Scientist: How does an antibody grip a site made largely of loops, where exposed backbone needs hydrogen-bond partners right beside greasy side chains and charged arginines? The target is large ribosomal subunit protein bL17 from Buchnera aphidicola subsp. Baizongia pistaciae.

Its sequence is: MRHRKIGRRFNKSATHVKAMLKNMVCSLFRYEMIKTTVSKAKELRRVAEPLITCAKIDSVANRRLVFSRIRDNKIVFKLFRDLGPHFLGQFGGYTRILRCGFRSGDQAPMAYIQLINRVKNKKELVYKK

The starting antibody Fv is: VH: QVQLQESGPGLVKPSETLSLTCTVSGFSLTDYNMHWVRQAPGKGLEWLGVINNEGGTHYNTPFTSRLTISVDTSKNQFSLKLSSVTAADTAVYYCARLPGGDPSHWGQGTLVTVSS VL: EIVLTQSPDFQSVTPKEKVTITCRASQSISKYVHWYQQKPDQSPKLLIKHSSELLSGIPSRFSGSGSGTDFTLTINSLEAEDAATYYCQQLVNKPVTFGQGTKLEIK

A model of the two together, with the target as the first chain:
């Protein structure tokens, strides 16, 4: 029987959550709408919206900051060429969370998170982790 | 058709709280930042603050201790409360959606006079 | 805080003449300046956004230009109804700021 080791999981859980959020941020910027749990959507918004704010002004310092958080050059390019300029004149509030029922099994509350005022992207990405 | 309408008392006594409501139509408050701007008689435009679609706020520095902006998305309304008013707070108060990807839209403005 | 300084503060102008109003920002704001017209007892009306984008329904005699710190609003052939106060504005950084205004009157 395998033992659950609580102390060891604390650091691994935080590292895995960080990696998951990076992947989810890339998915949100790529697809502009994704489906996840409400709690993950709220965390994702906290990570994603500062990156959009940073991308409003294209500078070496801002590109370095965004790249340090997102190691995907295509997403960094989209942020500075498209998403940042799109949200000029707004101070936060670039995303919307829409509750959409509960997940089978554990009944986790589910939501869509989307970038507002964009051409619709109806593709849905279920985040596997 | 986008419309914004300020409402509230036109006369407020010194030291009391100025309270205004902006009712919007033709768009959803969940999609836009909403602003309050005022203009003292014969003076220029002064930005008071903003509320984003998540309820996050930022206030202009002179007002951080006295100003509260709030939103009620179910009523398509957002509000301003300015406490401890003086005659210097006499102004026309505007609610506005400021420009970005979309054009701006302003309410007609409401004059609030602070007087005994 | 980004300060916007307009020039002139006031101008009395003959109809049909060209009018130029300037706005200088205390730091670069790229092209992200907006221009408003305000007539007495009216709310501000957006004329131009992002330095040069003329809004629908605004007469073509209005134009804007500039980038960085120096911006201009031009009225190519002034009409009587253009008598108003004009403001520039930026939303690049908080706080949102306006120029002090330029009042145009007709001679």

Colleague: We can compare variants, numbering residues sequentially along each chain. Every structure and every effect on binding here is computed, not measured.

Scientist: The first round is heavy-chain N52→W/light-chain L91→I. The asparagine hydrogen-bonds to the backbone of target F91, and the leucine rests against target G89. What happens?

Colleague: The pair is predicted to be damaging. No reliable pose emerges, so the new contacts are unknown. Losing the asparagine's bond may matter, but the two swaps cannot be separated.

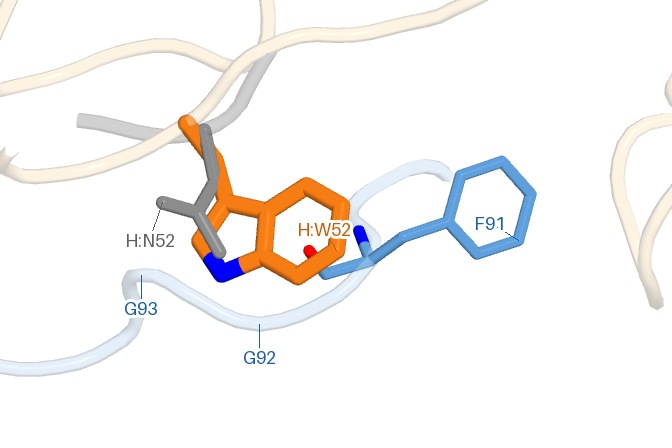
Heavy-chain N52→W overlaid on the earlier pose near target F91, G92 and G93, with the old side chain gray, the new one orange and target residues blue. Only one of the repeated predictions is pictured each time, with dashes for its possible hydrogen bonds; the discussion ignores those that don't recur across predictions.

Scientist: What about heavy-chain G101→P/light-chain L91→F? The glycine grazes target L88, and the leucine meets target G89.

Colleague: Predicted affinity is about unchanged, so the start remains the current lead. Proline lies against target H86, while phenylalanine keeps the G89 contact. Both rings seem to fit without a net benefit.

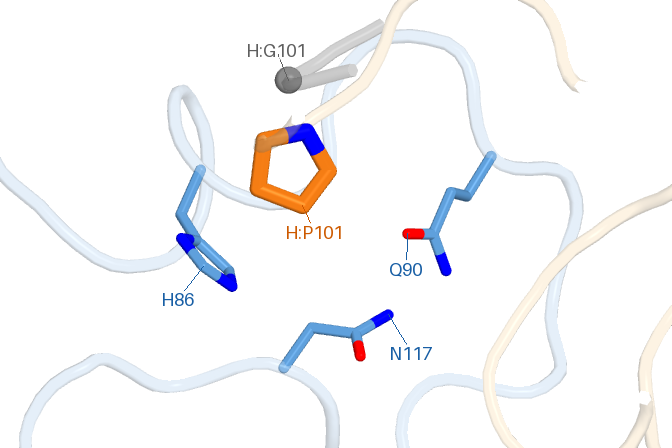
Heavy-chain G101→P with target H86, Q90 and N117.

Scientist: Heavy-chain P99→L replaces a proline that only brushes target G89.

Colleague: That is predicted to stabilize the complex, and it becomes the current lead. Leucine reaches target F87 and N117. Heavy-chain H35 and G100 gain hydrogen bonds to the backbone of target G89 and L88, respectively, though heavy-chain E54 loses its salt bridge to target R45. Removing proline's rigid ring may let the binder's loop settle closer.

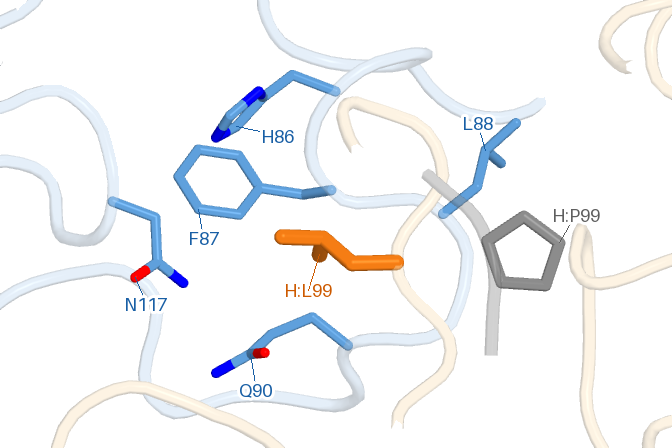
Heavy-chain P99→L, with the old binder overlaid on the new pose, near target F87, L88 and N117.

Scientist: Next is heavy-chain D31→F/light-chain L91→F. The aspartate forms a salt bridge with target R96 and a backbone hydrogen bond to target N117. The leucine touches target L88 and G89, bonding backbone to backbone with the latter.

Colleague: Predicted affinity decreases sharply. Heavy-chain F31 touches R96 and keeps the N117 bond, but cannot pair charges. Light-chain F91 keeps the packing without the backbone bond. Since that light-chain swap appears in an earlier tolerated pair, the lost salt bridge is the likelier cause.

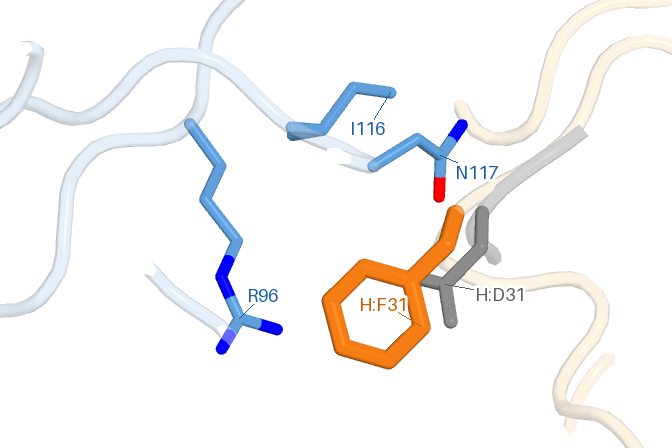
Heavy-chain D31→F with target R96, I116 and N117.

Scientist: And light-chain S28→A, where serine has no consistent contact with the target?

Colleague: It is predicted to be tolerated, with no real gain, and is not kept. Alanine makes no lasting contact either, so the position probably lies outside the interface.

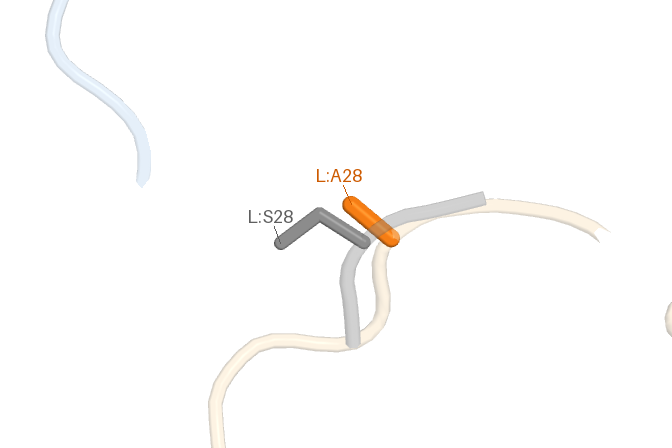
Light-chain S28→A, with no target residue close enough to draw.

Scientist: Light-chain K94→Y changes a lysine lying against target F91.

Colleague: The swap is predicted to be severely damaging. There is no trustworthy pose to explain why, though lysine's flexible hydrocarbon stem may fit beside F91 where a rigid ring cannot.

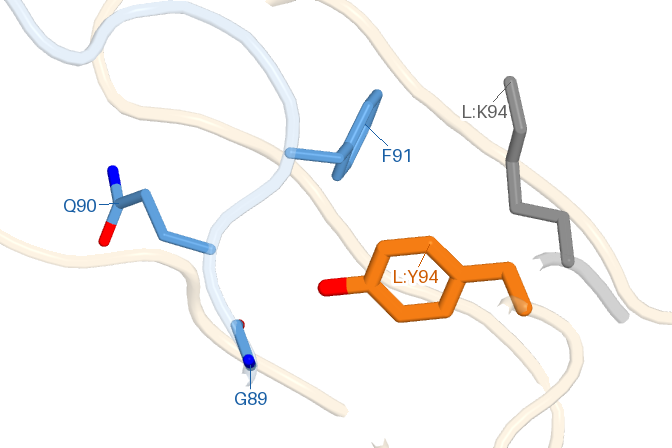
Light-chain K94→Y with target G89, Q90 and F91.

Scientist: What does heavy-chain N52→F do alone? This is the asparagine bonded to the backbone of target F91.

Colleague: It is predicted to destabilize the complex greatly, and the pose is again uncertain. Phenylalanine's side chain cannot replace that hydrogen bond and, like tryptophan, may be too bulky here.

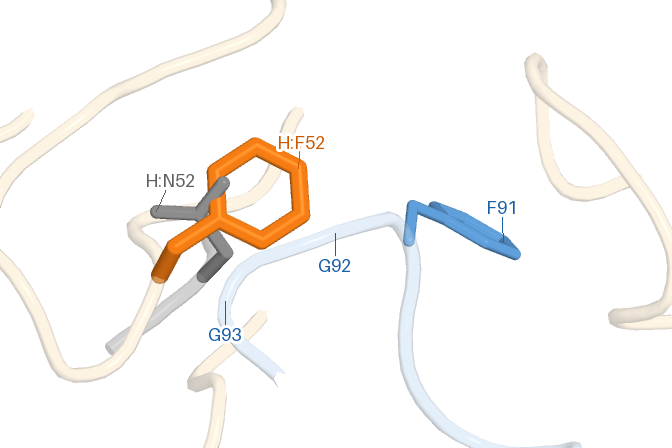
Heavy-chain N52→F with target F91, G92 and G93.

Scientist: The next round is heavy-chain Y32→I. The tyrosine leans on target N117.

Colleague: Predicted affinity increases, and the swap joins the current lead. Isoleucine itself has no persistent target contact, but heavy-chain H35, N52 and N53 gain packing against target G89, G92 and I116, respectively. Heavy-chain L99 loses its contacts with target F87 and N117. The benefit looks indirect, perhaps because a smaller residue lets its neighbors rearrange.

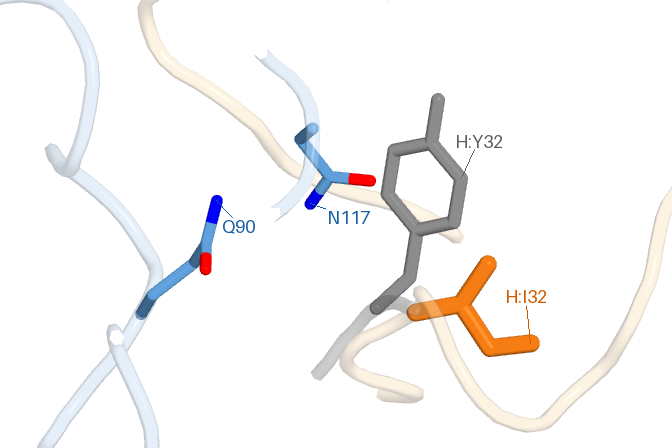
Heavy-chain Y32→I with target Q90 and N117.

Scientist: Consider heavy-chain E54→R/light-chain V92→P. In the current lead, the glutamate again pairs with target R45, touches G93 and sits near the like-charged E49. The valine contacts target I57 and L88.

Colleague: Together they are predicted to destabilize the complex. The pose shifts, and arginine pairs with target E49 and hydrogen-bonds to T95, but lies close to the positive R45. Proline touches target K56 and L88. Reversing the charge seems to exchange one repulsion for another, although proline could also be responsible.

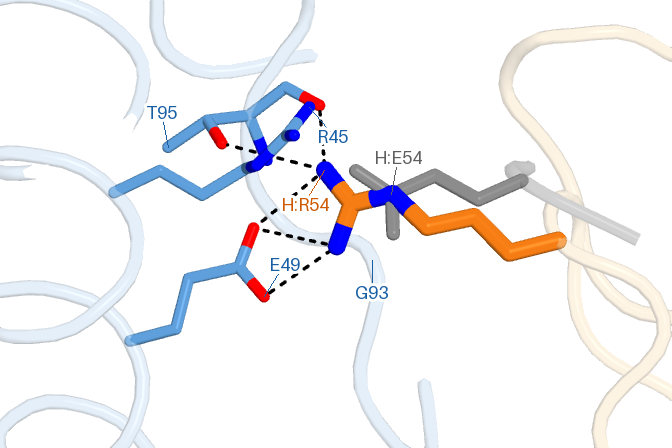
Heavy-chain E54→R with target R45, E49, G93 and T95.

Scientist: How about light-chain Y32→A/N93→S? The tyrosine covers target P85 and L88, while the asparagine just skims target F91.

Colleague: This pair is predicted to be advantageous, and both swaps enter the current lead. Alanine retains the L88 contact, and serine remains marginal. In a shifted pose, heavy-chain D31 gains contacts with target I116 and the backbone of N117, and heavy-chain N33 bonds to target Q90. Less light-chain bulk may help the heavy chain seat itself, but neither swap can take sole credit.

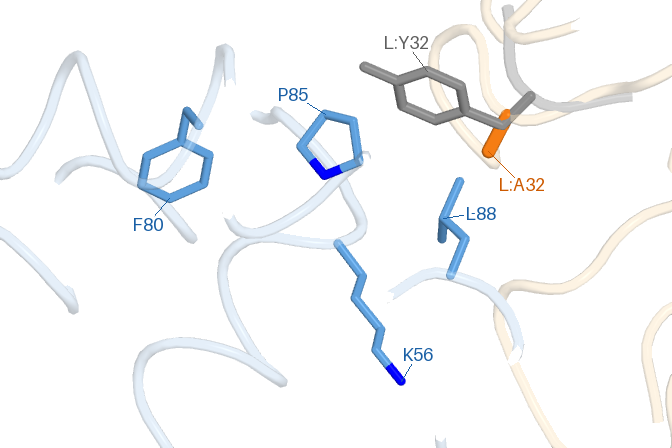
Light-chain Y32→A with target K56, F80, P85 and L88.

Scientist: Now take heavy-chain N52→D. The asparagine currently touches target Q90 as well as bonding to the backbone of F91.

Colleague: Predicted affinity decreases steeply. Aspartate hardly reaches F91, the pose moves, and heavy-chain N33 loses its bond to target G89. Although similar in size, aspartate cannot donate a hydrogen bond to a backbone carbonyl as asparagine can, which suggests that fitting the space is not enough.

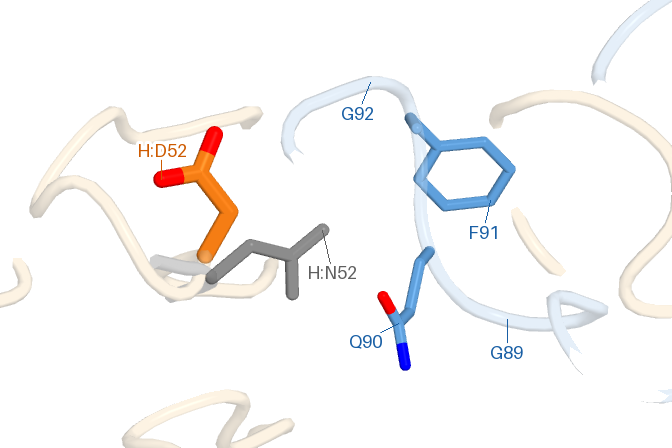
Heavy-chain N52→D with target G89, Q90, F91 and G92.

Scientist: And heavy-chain N52→D/light-chain S93→K? The asparagine has those same contacts, and the serine brushes target F91.

Colleague: This combination is also predicted to be strongly damaging. The pose shifts, aspartate has no stable target contact, and lysine only grazes F91. The added positive charge apparently cannot make up for the missing amide.

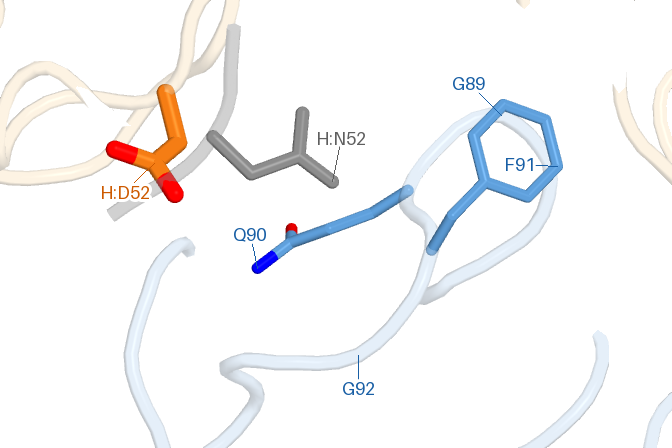
Heavy-chain N52→D in the paired swap, with target G89, Q90, F91 and G92.

Scientist: In heavy-chain G101→Y/light-chain S93→A, the glycine starts with a backbone-to-backbone bond to target H86, and the serine scarcely meets target F91.

Colleague: Predicted affinity decreases. Tyrosine presses against target H86 and N117 without that bond, while alanine stays peripheral. Heavy-chain D31 loses its I116 contact and its bond to the N117 backbone. The ring may crowd this region, though the round does not isolate it.

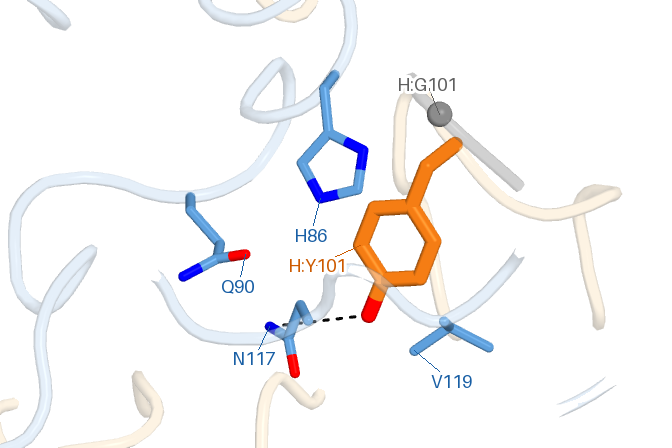
Heavy-chain G101→Y with target H86, Q90, N117 and V119.

Scientist: What of heavy-chain H58→Y? The histidine lies against target F91 and hydrogen-bonds to its backbone.

Colleague: A large decrease in affinity is predicted. Tyrosine holds no regular contact with the target, and the pose changes, costing heavy-chain N33 its bond to target Q90. The longer side chain probably cannot place its polar group where histidine does.

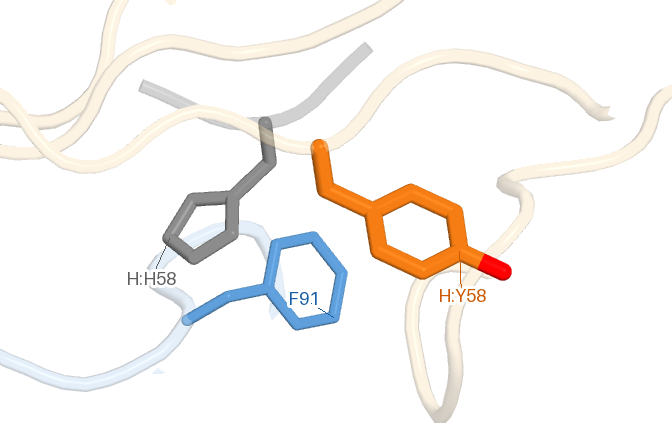
Heavy-chain H58→Y with target F91.

Scientist: Light-chain L91→Y replaces the leucine that touches target L88 and G89 and shares a backbone bond with G89.

Colleague: It is predicted to be highly damaging. Tyrosine keeps those contacts, so they do not explain the result. The pose shifts, however, and heavy-chain T30 and D31 lose hydrogen bonds to target R96 and N117, respectively. With phenylalanine tolerated in an earlier pair, the hydroxyl or the changed surroundings may matter more than the ring.

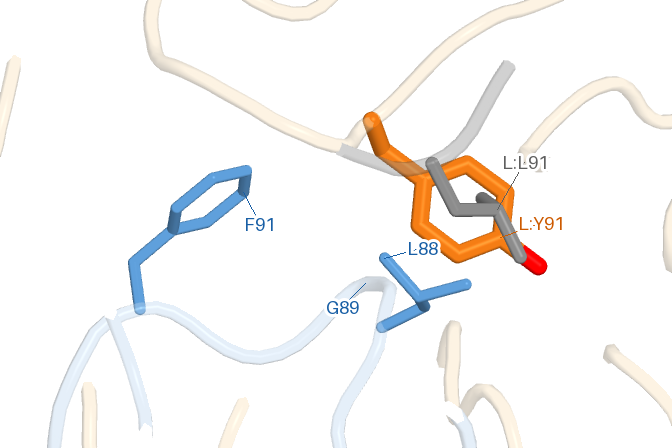
Light-chain L91→Y with target L88, G89 and F91.

Scientist: Which design comes out best overall?

Colleague: The one carrying heavy-chain Y32→I/P99→L and light-chain Y32→A/N93→S. Its predicted affinity is far higher than the start's, and its interface is modelled with confidence.

Its sequence is: VH: QVQLQESGPGLVKPSETLSLTCTVSGFSLTDINMHWVRQAPGKGLEWLGVINNEGGTHYNTPFTSRLTISVDTSKNQFSLKLSSVTAADTAVYYCARLLGGDPSHWGQGTLVTVSS VL: EIVLTQSPDFQSVTPKEKVTITCRASQSISKAVHWYQQKPDQSPKLLIKHSSELLSGIPSRFSGSGSGTDFTLTINSLEAEDAATYYCQQLVSKPVTFGQGTKLEIK

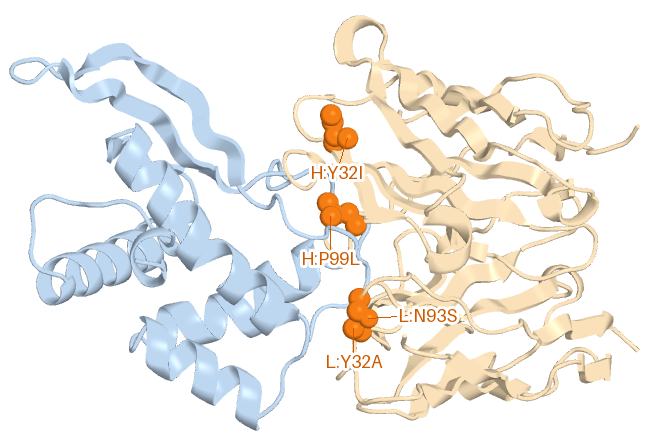
The whole final complex, with the target pale blue, the binder pale orange and side chains that differ from the start as orange spheres.

Scientist: So what does this target want from a binder?

Colleague: The predictions favor hydrogen-bond partners for the target's backbone from H86 to F91. These are asparagine at heavy-chain 33 and 52, histidine at heavy-chain 35 and 58, and the backbone of heavy-chain G100 and G101. Single swaps support N52 and H58 most directly. Around them, nonaromatic side chains provide packing: light-chain L91 and V92 against target L88, and light-chain K94 and V96 with heavy-chain V50 against target F91. Acidic heavy-chain D31 and E54 meet target R96 and R45, though their importance is inferred from paired swaps.

The predictions also favor leucine over proline at heavy-chain 99, isoleucine over tyrosine at heavy-chain 32, and small residues at light-chain 32 and 93 together. They argue against aspartate or bulky rings at heavy-chain 52, against giving up the acidic partners, and against tyrosine at heavy-chain 58 or light-chain 91 and 94.